# Substitutions in a nanobody against a DUF3237 protein

Target, a DUF3237 domain-containing protein from Rhodobacterales: MRVTDIGAKAALPKPEIALRAAIRAEIGPAVEFETTHGWTRSVCPITGGVMRGEGLDGMIIPGGADFAQLLPDGSYAIEARYCVRLADGVTVMITNAGRMFPHASGGFQGRTRAAFETPAGPYAWLSEAVFFGTAQSERGDDHTVFIELWEALL

Starting binder, a 121-residue nanobody (VHH): EVQLVESGGGVVQPGGSLRLSCAASGFTDSNYIMYWYRQAAGIERELIASISSRGSAYYVDSVKGRFTISRDNSENTMYLQMNSLRAEDTGLYYCAAQPTGKSWVSAEIYWGQGTLVTVSS

Co-folded model of the target and the binder:
Amino acid sequence: MRVTDIGAKAALPKPEIALRAAIRAEIGPAVEFETTHGWTRSVCPITGGVMRGEGLDGMIIPGGADFAQLLPDGSYAIEARYCVRLADGVTVMITNAGRMFPHASGGFQGRTRAAFETPAGPYAWLSEAVFFGTAQSERGDDHTVFIELWEALL
Amino acid sequence: EVQLVESGGGVVQPGGSLRLSCAASGFTDSNYIMYWYRQAAGIERELIASISSRGSAYYVDSVKGRFTISRDNSENTMYLQMNSLRAEDTGLYYCAAQPTGKSWVSAEIYWGQGTLVTVSS
């Protein structure tokens, strides 16, 4: 089940993954309405929070939002956009999109794809890297999302 | 306290029909989506149908045309009419409800206890 089994002359690299950042995002009350097509638009402000990682400590700048859809199957398709001010004063933007499903212990859990936009300089590698994420809410906590960002390495 | 109580399960022959009910209490209004899930032995619980507070229904492919979901908001009750039942429809049927107006972060899903449906000859 490699590309050499279907005609490639050489194998592709096998990726590894590494944890790069953890995020605690703070959210405000959602604005929701059922759309004419039977799914629900849910827009949730991102009001603050923190990011931690080696060389990636920072604070979430208020003003971002998650533009989520509540789907008829009870899952959410999410797309969060927000900026982080890093400890040295540099600002980066994160877009994190994916699917969230109910978890057996309560709350929602899911997997995402994350992308960074950065200025020129020491953080530019973030915009070129491939990240996926895991995200979770916890039962009884209606204002906090926990996220881990994992880099795919070749 | 939110509660969901299913009823109407039983034993039925293939090709037969059953009507399930789910009575909801403890909600402050009718702004919630209601679901039917089923769980066969040894398998994870699966969604089979949903209905919005405005009456928009959704069905998975395996039950389309055989099952009909409905709700009566004045009675806070949801129904599942199951026709043309097959052996593979056997399982524990759960009602669930999810209030709208909250983000996924604060979303809560309330579950009933389940009602058993057995389709056997």

The site lay mostly on the target's strands. It included a hydrophobic patch (Tyr76, Ile78, Met100, Phe108, Val145), the acidic residues Glu32, Glu34 and Asp66, and loops around Pro72 and Asp142.

Every statement about binding rests on a prediction, and the structures too were computed rather than measured. Numbering is sequential along each chain, not by an antibody scheme. Each mutant of the binder was made from and compared with the baseline, the best design up to that point.

## 1. Ser50 to Tyr, Trp104 to Tyr

Ser50 in CDR2 hydrogen-bonded to the backbone of target Pro72. Trp104 in CDR3 lay against the hydrophobic patch and hydrogen-bonded to target Asp66. When both tyrosines were modeled, the complex was greatly destabilized. The binder could not be placed reliably, so contacts offered no explanation, and the starting design stayed the baseline.

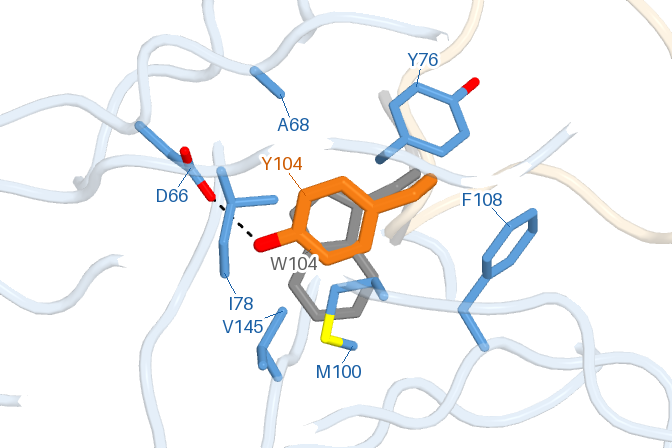
Trp104 to Tyr, with the old side chain gray, the new one orange, and target residues including Asp66, Tyr76 and Phe108 blue. In every panel, a dashed line is a polar contact in that particular model; the text counts only contacts that most of the models share.

## 2. Gln98 to Ile, Ala107 to Leu

In CDR3, Gln98 hydrogen-bonded to target Tyr76, while Ala107 touched that ring and target Phe108. This mutant was predicted to leave the binder far less able to bind. Its placement was uncertain, but isoleucine cannot make the glutamine's side-chain bond, and leucine may have crowded the rings.

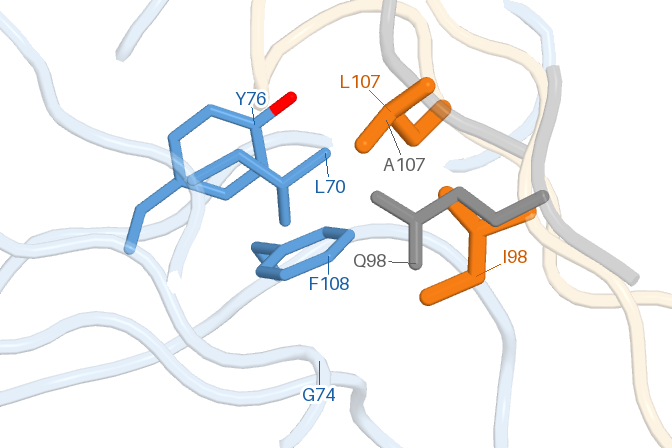
Gln98 to Ile and Ala107 to Leu, with target Leu70, Gly74, Tyr76 and Phe108.

## 3. Ser50 to Thr, Ser56 to Ile

These CDR2 serines hydrogen-bonded to the target's Pro72 backbone and Glu34, respectively. Once both substitutions were in the sequence, predicted affinity was lower. No dependable structure emerged. Both new side chains branch close to the backbone, which may have fitted poorly.

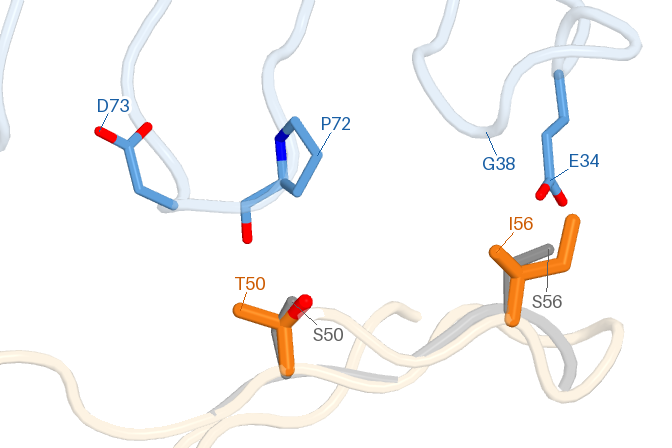
Ser50 to Thr and Ser56 to Ile, overlaid on the baseline pose near target Glu34, Gly38, Pro72 and Asp73.

## 4. Ser56 to His, Ser103 to Gly

Ser56 bonded to target Glu34, and Ser103 in CDR3 touched target Cys44. Were the binder to take on this pair, the expected result would be improved binding. Both were carried forward.

His56 rested against target Gly38, and the Gly103 backbone hydrogen-bonded to target Glu32, although a few contacts elsewhere were lost. Glycine's flexibility may have let the loop approach the carboxylate, but neither substitution was tested alone.

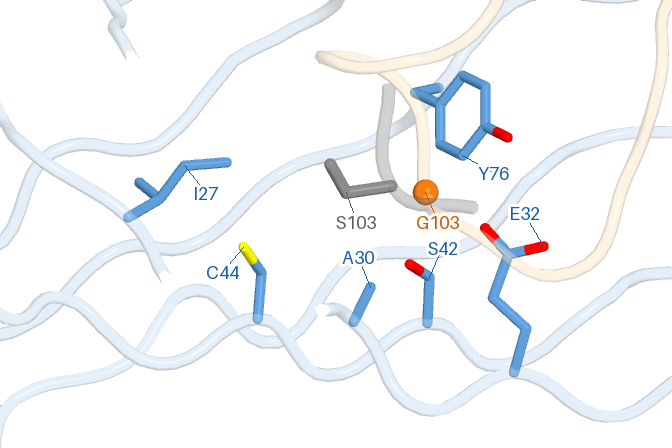
Ser103 to Gly, with target Glu32, Ser42 and Cys44.

## 5. Tyr35 to Thr, Trp104 to Val

Tyr35 in CDR1 touched target Gly74, and Trp104 covered the hydrophobic patch. For the modeled complex, this was a strongly affinity-reducing change. No reliable arrangement was found. Valine is hydrophobic, but was probably too short to span the patch and had no side-chain donor for target Asp66.

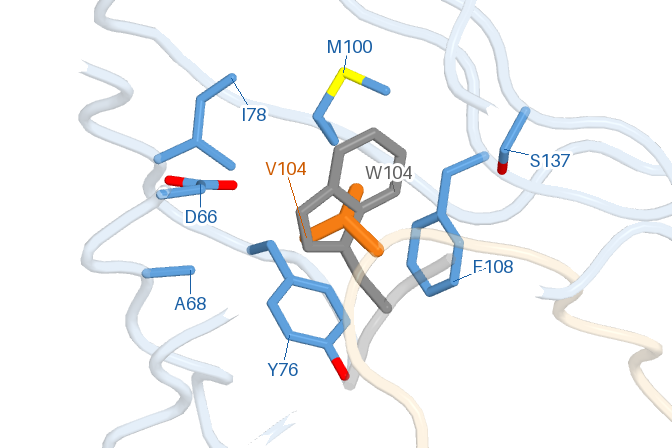
Trp104 to Val, with target Asp66, Ile78, Met100 and Phe108.

## 6. Ser50 to Tyr, Glu108 to Tyr

Ser50 bonded to the target's Pro72 backbone, and Glu108 in CDR3 formed a salt bridge with target Arg139. When the pair was modeled, the complex was destabilized.

Tyr50 kept the bond, while Tyr108 touched target Gly106 and Arg139 without the salt bridge. Binder Leu47, Ser52 and His56 all lost contacts, suggesting that the bulk at position 50 had displaced CDR2.

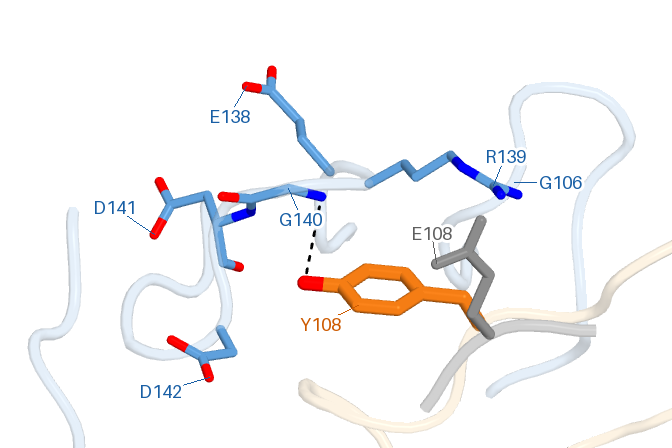
Glu108 to Tyr, with target Gly106, Arg139 and Asp142.

## 7. Tyr58 to Arg, Val105 to Leu

Tyr58 in CDR2 lay against target Pro72, and Val105 in CDR3 against target Ile27, Asp142 and Val145. The mutant was predicted to leave the binder about as able to bind, and was not kept.

Arg58 hydrogen-bonded to the backbone of target Gly38, and Leu105 retained valine's partners. Both exchanges seemed tolerated, though opposing effects could have cancelled.

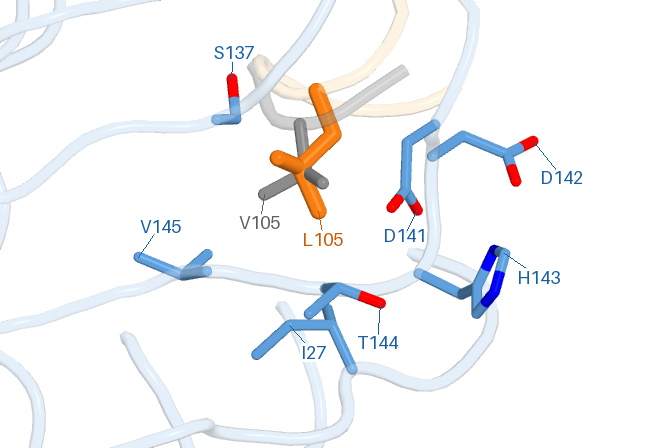
Val105 to Leu, with target Ile27, Asp142 and Val145.

## 8. Gly101 to Asp, Lys102 to Arg

In CDR3, the Gly101 backbone bonded to target Glu32, while Lys102 only grazed target Ala30 and Glu32. With both substitutions in place, computed affinity was lower.

Both new residues made backbone bonds to Glu32, and Arg102 added a salt bridge to target Asp142. Repulsion between Asp101 and the acidic Glu32 may have outweighed these gains.

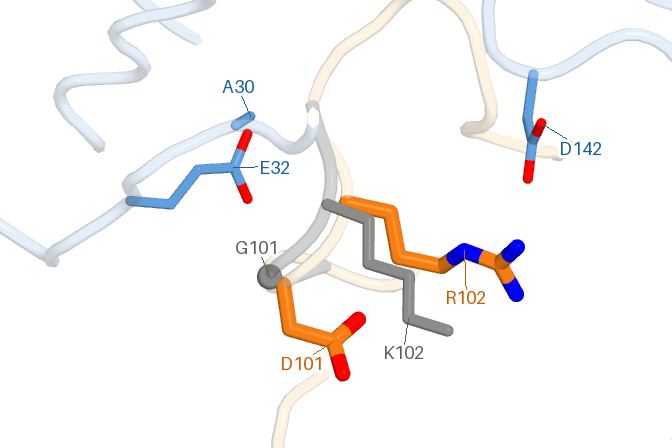
Gly101 to Asp and Lys102 to Arg, with target Ala30, Glu32 and Asp142.

## 9. Gly103 to Arg, Trp104 to Leu

Gly103 bonded to target Glu32, next to Trp104 on the hydrophobic patch. Were the binder to adopt both substitutions, a large loss of binding would be expected. The model settled on no trustworthy pose. Arginine may have lacked room, and leucine offered neither tryptophan's broad ring nor its hydrogen-bond donor.

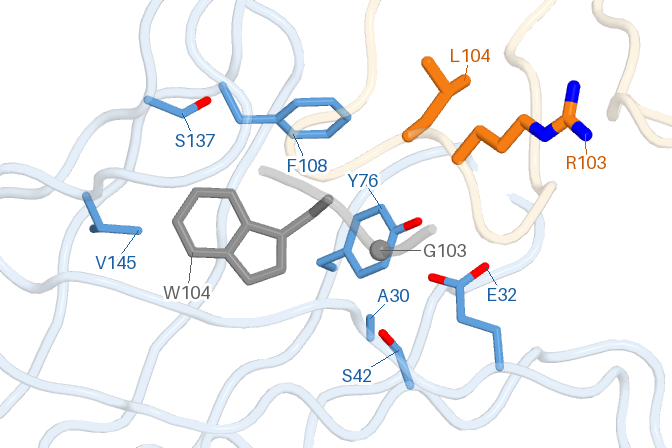
Gly103 to Arg and Trp104 to Leu, overlaid on the baseline pose near target Glu32, Tyr76 and Phe108.

## 10. Gly103 to Leu, Ile109 to Val

Gly103 bonded to target Glu32, and Ile109 in CDR3 touched target Pro102. In the predicted complex, this change sharply reduced affinity. The new contacts could not be assigned. Since Trp104 was retained and valine is only slightly smaller than isoleucine, crowding at position 103 was a plausible cause.

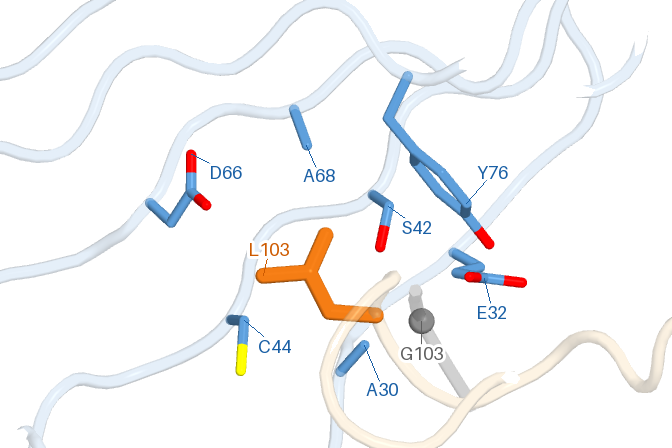
Gly103 to Leu, with target Glu32, Ser42, Cys44 and Tyr76.

## 11. Ile33 to Tyr, Glu108 to Trp

Ile33 in CDR1 only brushed target Pro72, and Glu108 paired with target Arg139. When these substitutions were modeled, the complex was stabilized, and both joined the baseline.

Tyr33 hydrogen-bonded to the target's Thr40 and Gly38 backbone and leaned on its Leu70. Trp108 lay against target Arg139 and Gly140. Tyrosine's reach and hydroxyl probably helped, and an indole beside arginine may have compensated for the lost salt bridge.

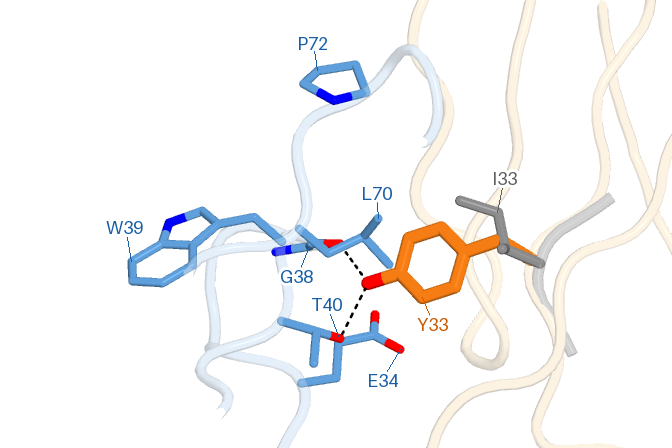
Ile33 to Tyr, with target Gly38, Thr40, Leu70 and Pro72.

## 12. Ser50 to Val, Trp104 to Tyr

Ser50 bonded to the target's Pro72 backbone, and Trp104 engaged its Asp66 and hydrophobic patch. This mutant was predicted to leave the binder less able to bind.

Tyr104 kept tryptophan's partners. Val50 touched target Asp73 but lost the serine's bond, and binder Tyr33 lost both its hydrogen bonds. Either the weakened polar network or the smaller ring could have been responsible.

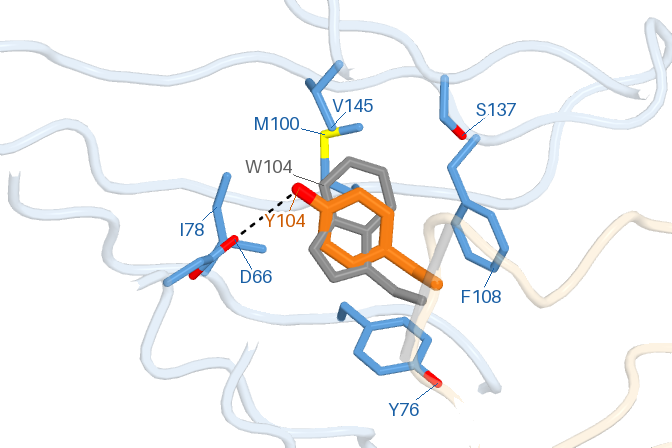
Trp104 to Tyr, with target Asp66, Tyr76, Met100 and Val145.

## 13. Arg54 to Ile, Gly101 to Ala

Arg54 in CDR2 lay against target Glu34 and bonded to it through its own backbone, while Gly101 bonded to target Glu32. Once both substitutions were present, predicted affinity was much lower.

Ile54 still touched Glu34 but lost the bond, whereas Ala101 kept glycine's. Removing a positive charge beside an acidic surface, or restricting CDR3, may have hurt. The contacts did not explain so large a drop.

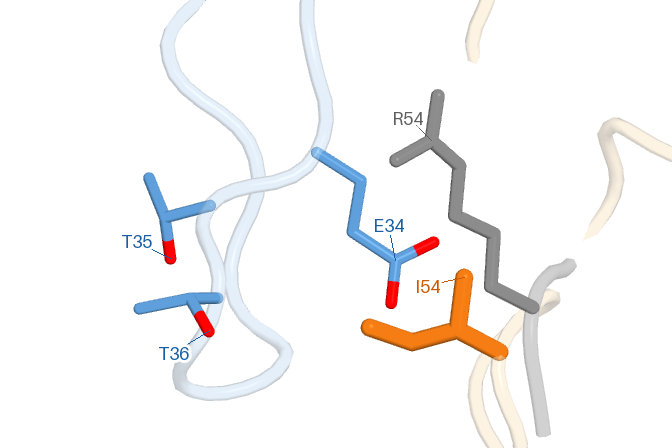
Arg54 to Ile, with target Glu34, Thr35 and Thr36.

## 14. Tyr35 to Phe, Tyr110 to Gln

Tyr35 touched target Gly74, and Tyr110 in CDR3 had no consistent target contact. Were the binder to take on both, the predicted result would be better binding. This mutant became the baseline.

Phe35 contacted target Asp73 as well as Gly74, and Gln110 just reached target Arg139. Binder Ser53 gained a hydrogen bond to target Glu34. Dropping the hydroxyl may have let the ring at position 35 sit more snugly, though Gln110 could also have contributed.

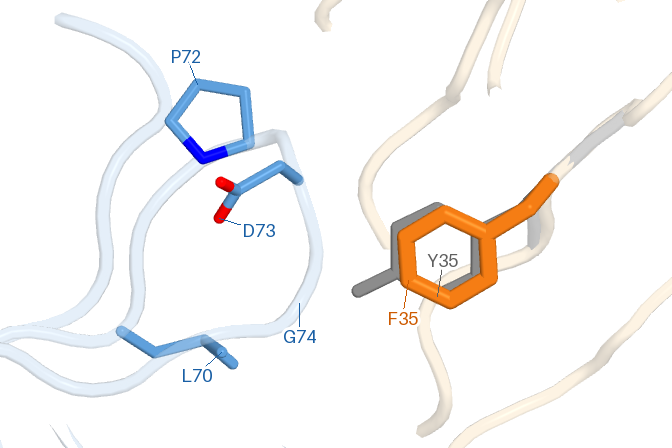
Tyr35 to Phe, with target Leu70, Pro72, Asp73 and Gly74.

## 15. Val105 to His, Ala107 to Ile

Val105 sat among target Ile27, Ser137, Asp142 and Val145, and Ala107 touched target Phe108. For the computed complex, the change was strongly affinity-reducing.

His105 kept Ile27, reached target Cys44 and bonded to the Asp142 backbone, but left Ser137 and Val145. Ile107 added target Tyr76. Despite the new contacts, the larger side chains may have disturbed the fit around binder Trp104.

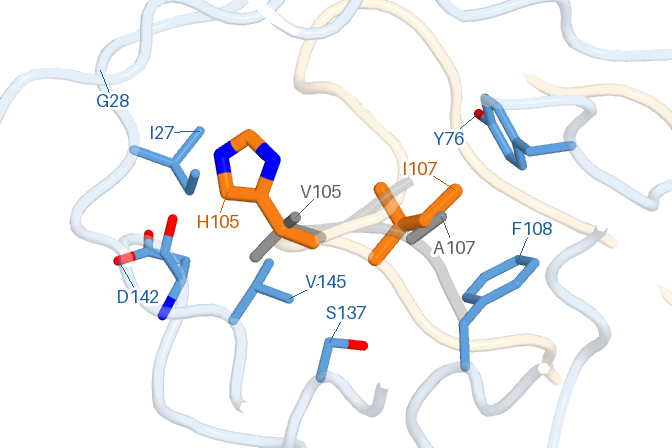
Val105 to His and Ala107 to Ile, with target Ile27, Tyr76, Phe108 and Asp142.

## 16. Arg54 to Lys, Trp104 to Tyr

Arg54 engaged target Glu34, and Trp104 met the target's Asp66, Ser137 and hydrophobic patch. When this pair was modeled, the complex was less stable.

Lys54 kept the charge but lost the backbone bond. Tyr104 retained every partner except Ser137, while binder Val105 and Ser106 lost contacts. The smaller ring may have supported the loop less well, although its effect was not isolated.

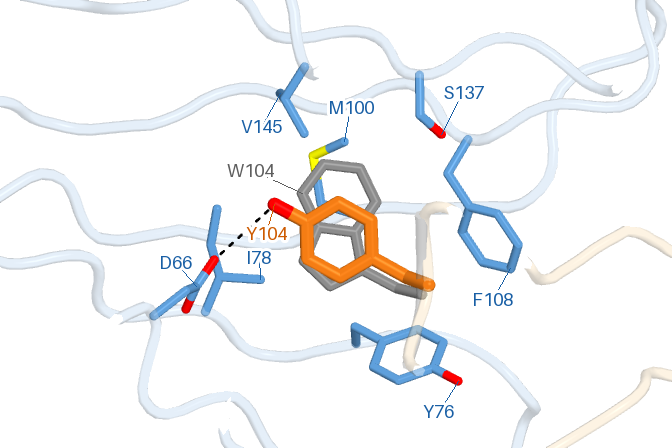
Trp104 to Tyr, with target Asp66, Phe108, Ser137 and Val145.

## 17. Gly101 to Arg, Val105 to Ala

Gly101 bonded to target Glu32, and Val105 touched target Ile27, Ser137, Asp142 and Val145. The mutant was expected to leave the binder less able to bind.

Arg101 preserved the backbone bond, but Ala105 reached only Ile27. Alanine probably left space unfilled, and losing glycine's flexibility may have added to the cost.

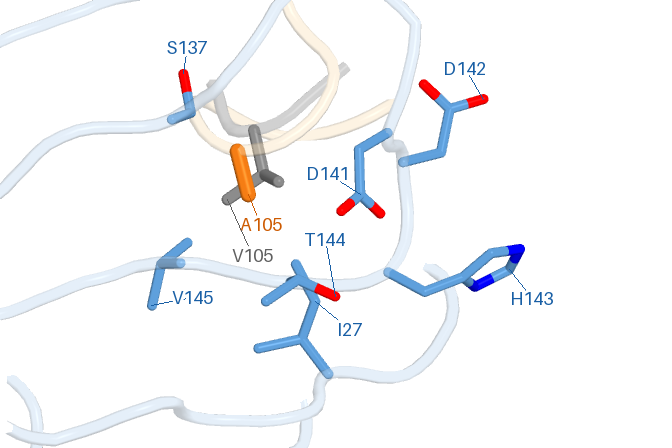
Val105 to Ala, with target Ile27, Ser137, Asp142 and Val145.

## 18. His56 to Ser, Trp108 to Glu

Both substitutions restored starting residues. His56 by now hydrogen-bonded to the target's Glu34 and Thr36 backbone and touched its His37 and Gly38, while Trp108 lay on target Arg139. With the pair in the sequence, predicted affinity was lower.

Ser56 made only glancing contact. Glu108 touched target Gly106 and bonded to the backbone of target Gly107, without recovering its salt bridge. This suggested that at least one of the two rings had been useful.

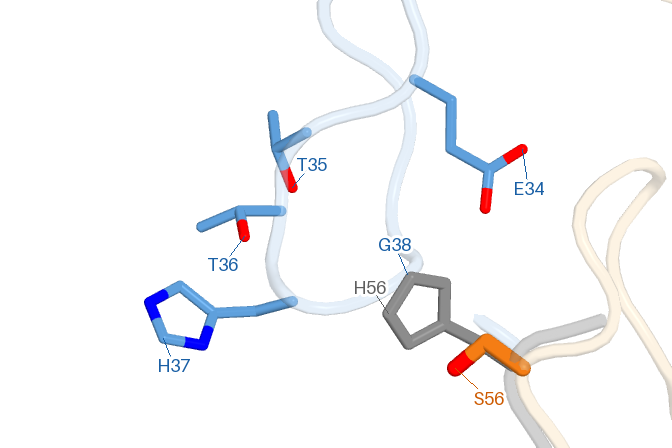
His56 to Ser, with target Glu34, Thr36, His37 and Gly38.

## The resulting design and the target's preferences

Mutant 14 was the best design overall, with predicted binding far better than the start. It carried Ile33 to Tyr, Tyr35 to Phe, Ser56 to His, Ser103 to Gly, Glu108 to Trp and Tyr110 to Gln.

Final sequence: EVQLVESGGGVVQPGGSLRLSCAASGFTDSNYYMFWYRQAAGIERELIASISSRGHAYYVDSVKGRFTISRDNSENTMYLQMNSLRAEDTGLYYCAAQPTGKGWVSAWIQWGQGTLVTVSS

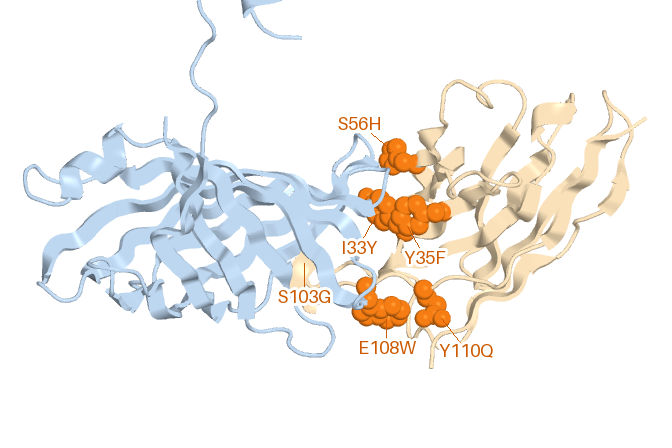
The whole final complex, with the target pale blue, the binder pale orange and side chains that differ from the start as orange spheres.

Because substitutions came in pairs, preferences at single positions remained inferences. The predictions favored a CDR3 built around Trp104, whose broad ring covered the hydrophobic patch while bonding to target Asp66. Around it they favored glycines at 101 and 103 presenting backbone to target Glu32, a medium aliphatic residue at 105, a small one at 107, and tryptophan at 108 against target Arg139.

In CDR1, the predictions favored Tyr33 reaching target Gly38 and Thr40, and Phe35 against target Asp73 and Gly74. In CDR2, they favored a small Ser50 at the target's Pro72 backbone, with polar Ser52, Ser53, Arg54 and His56 gathered around target Glu34.

The changes to avoid, on these predictions, were replacing Trp104, Ser50 or Arg54, adding bulk at 101, 103 or 107, and putting alanine or histidine at 105.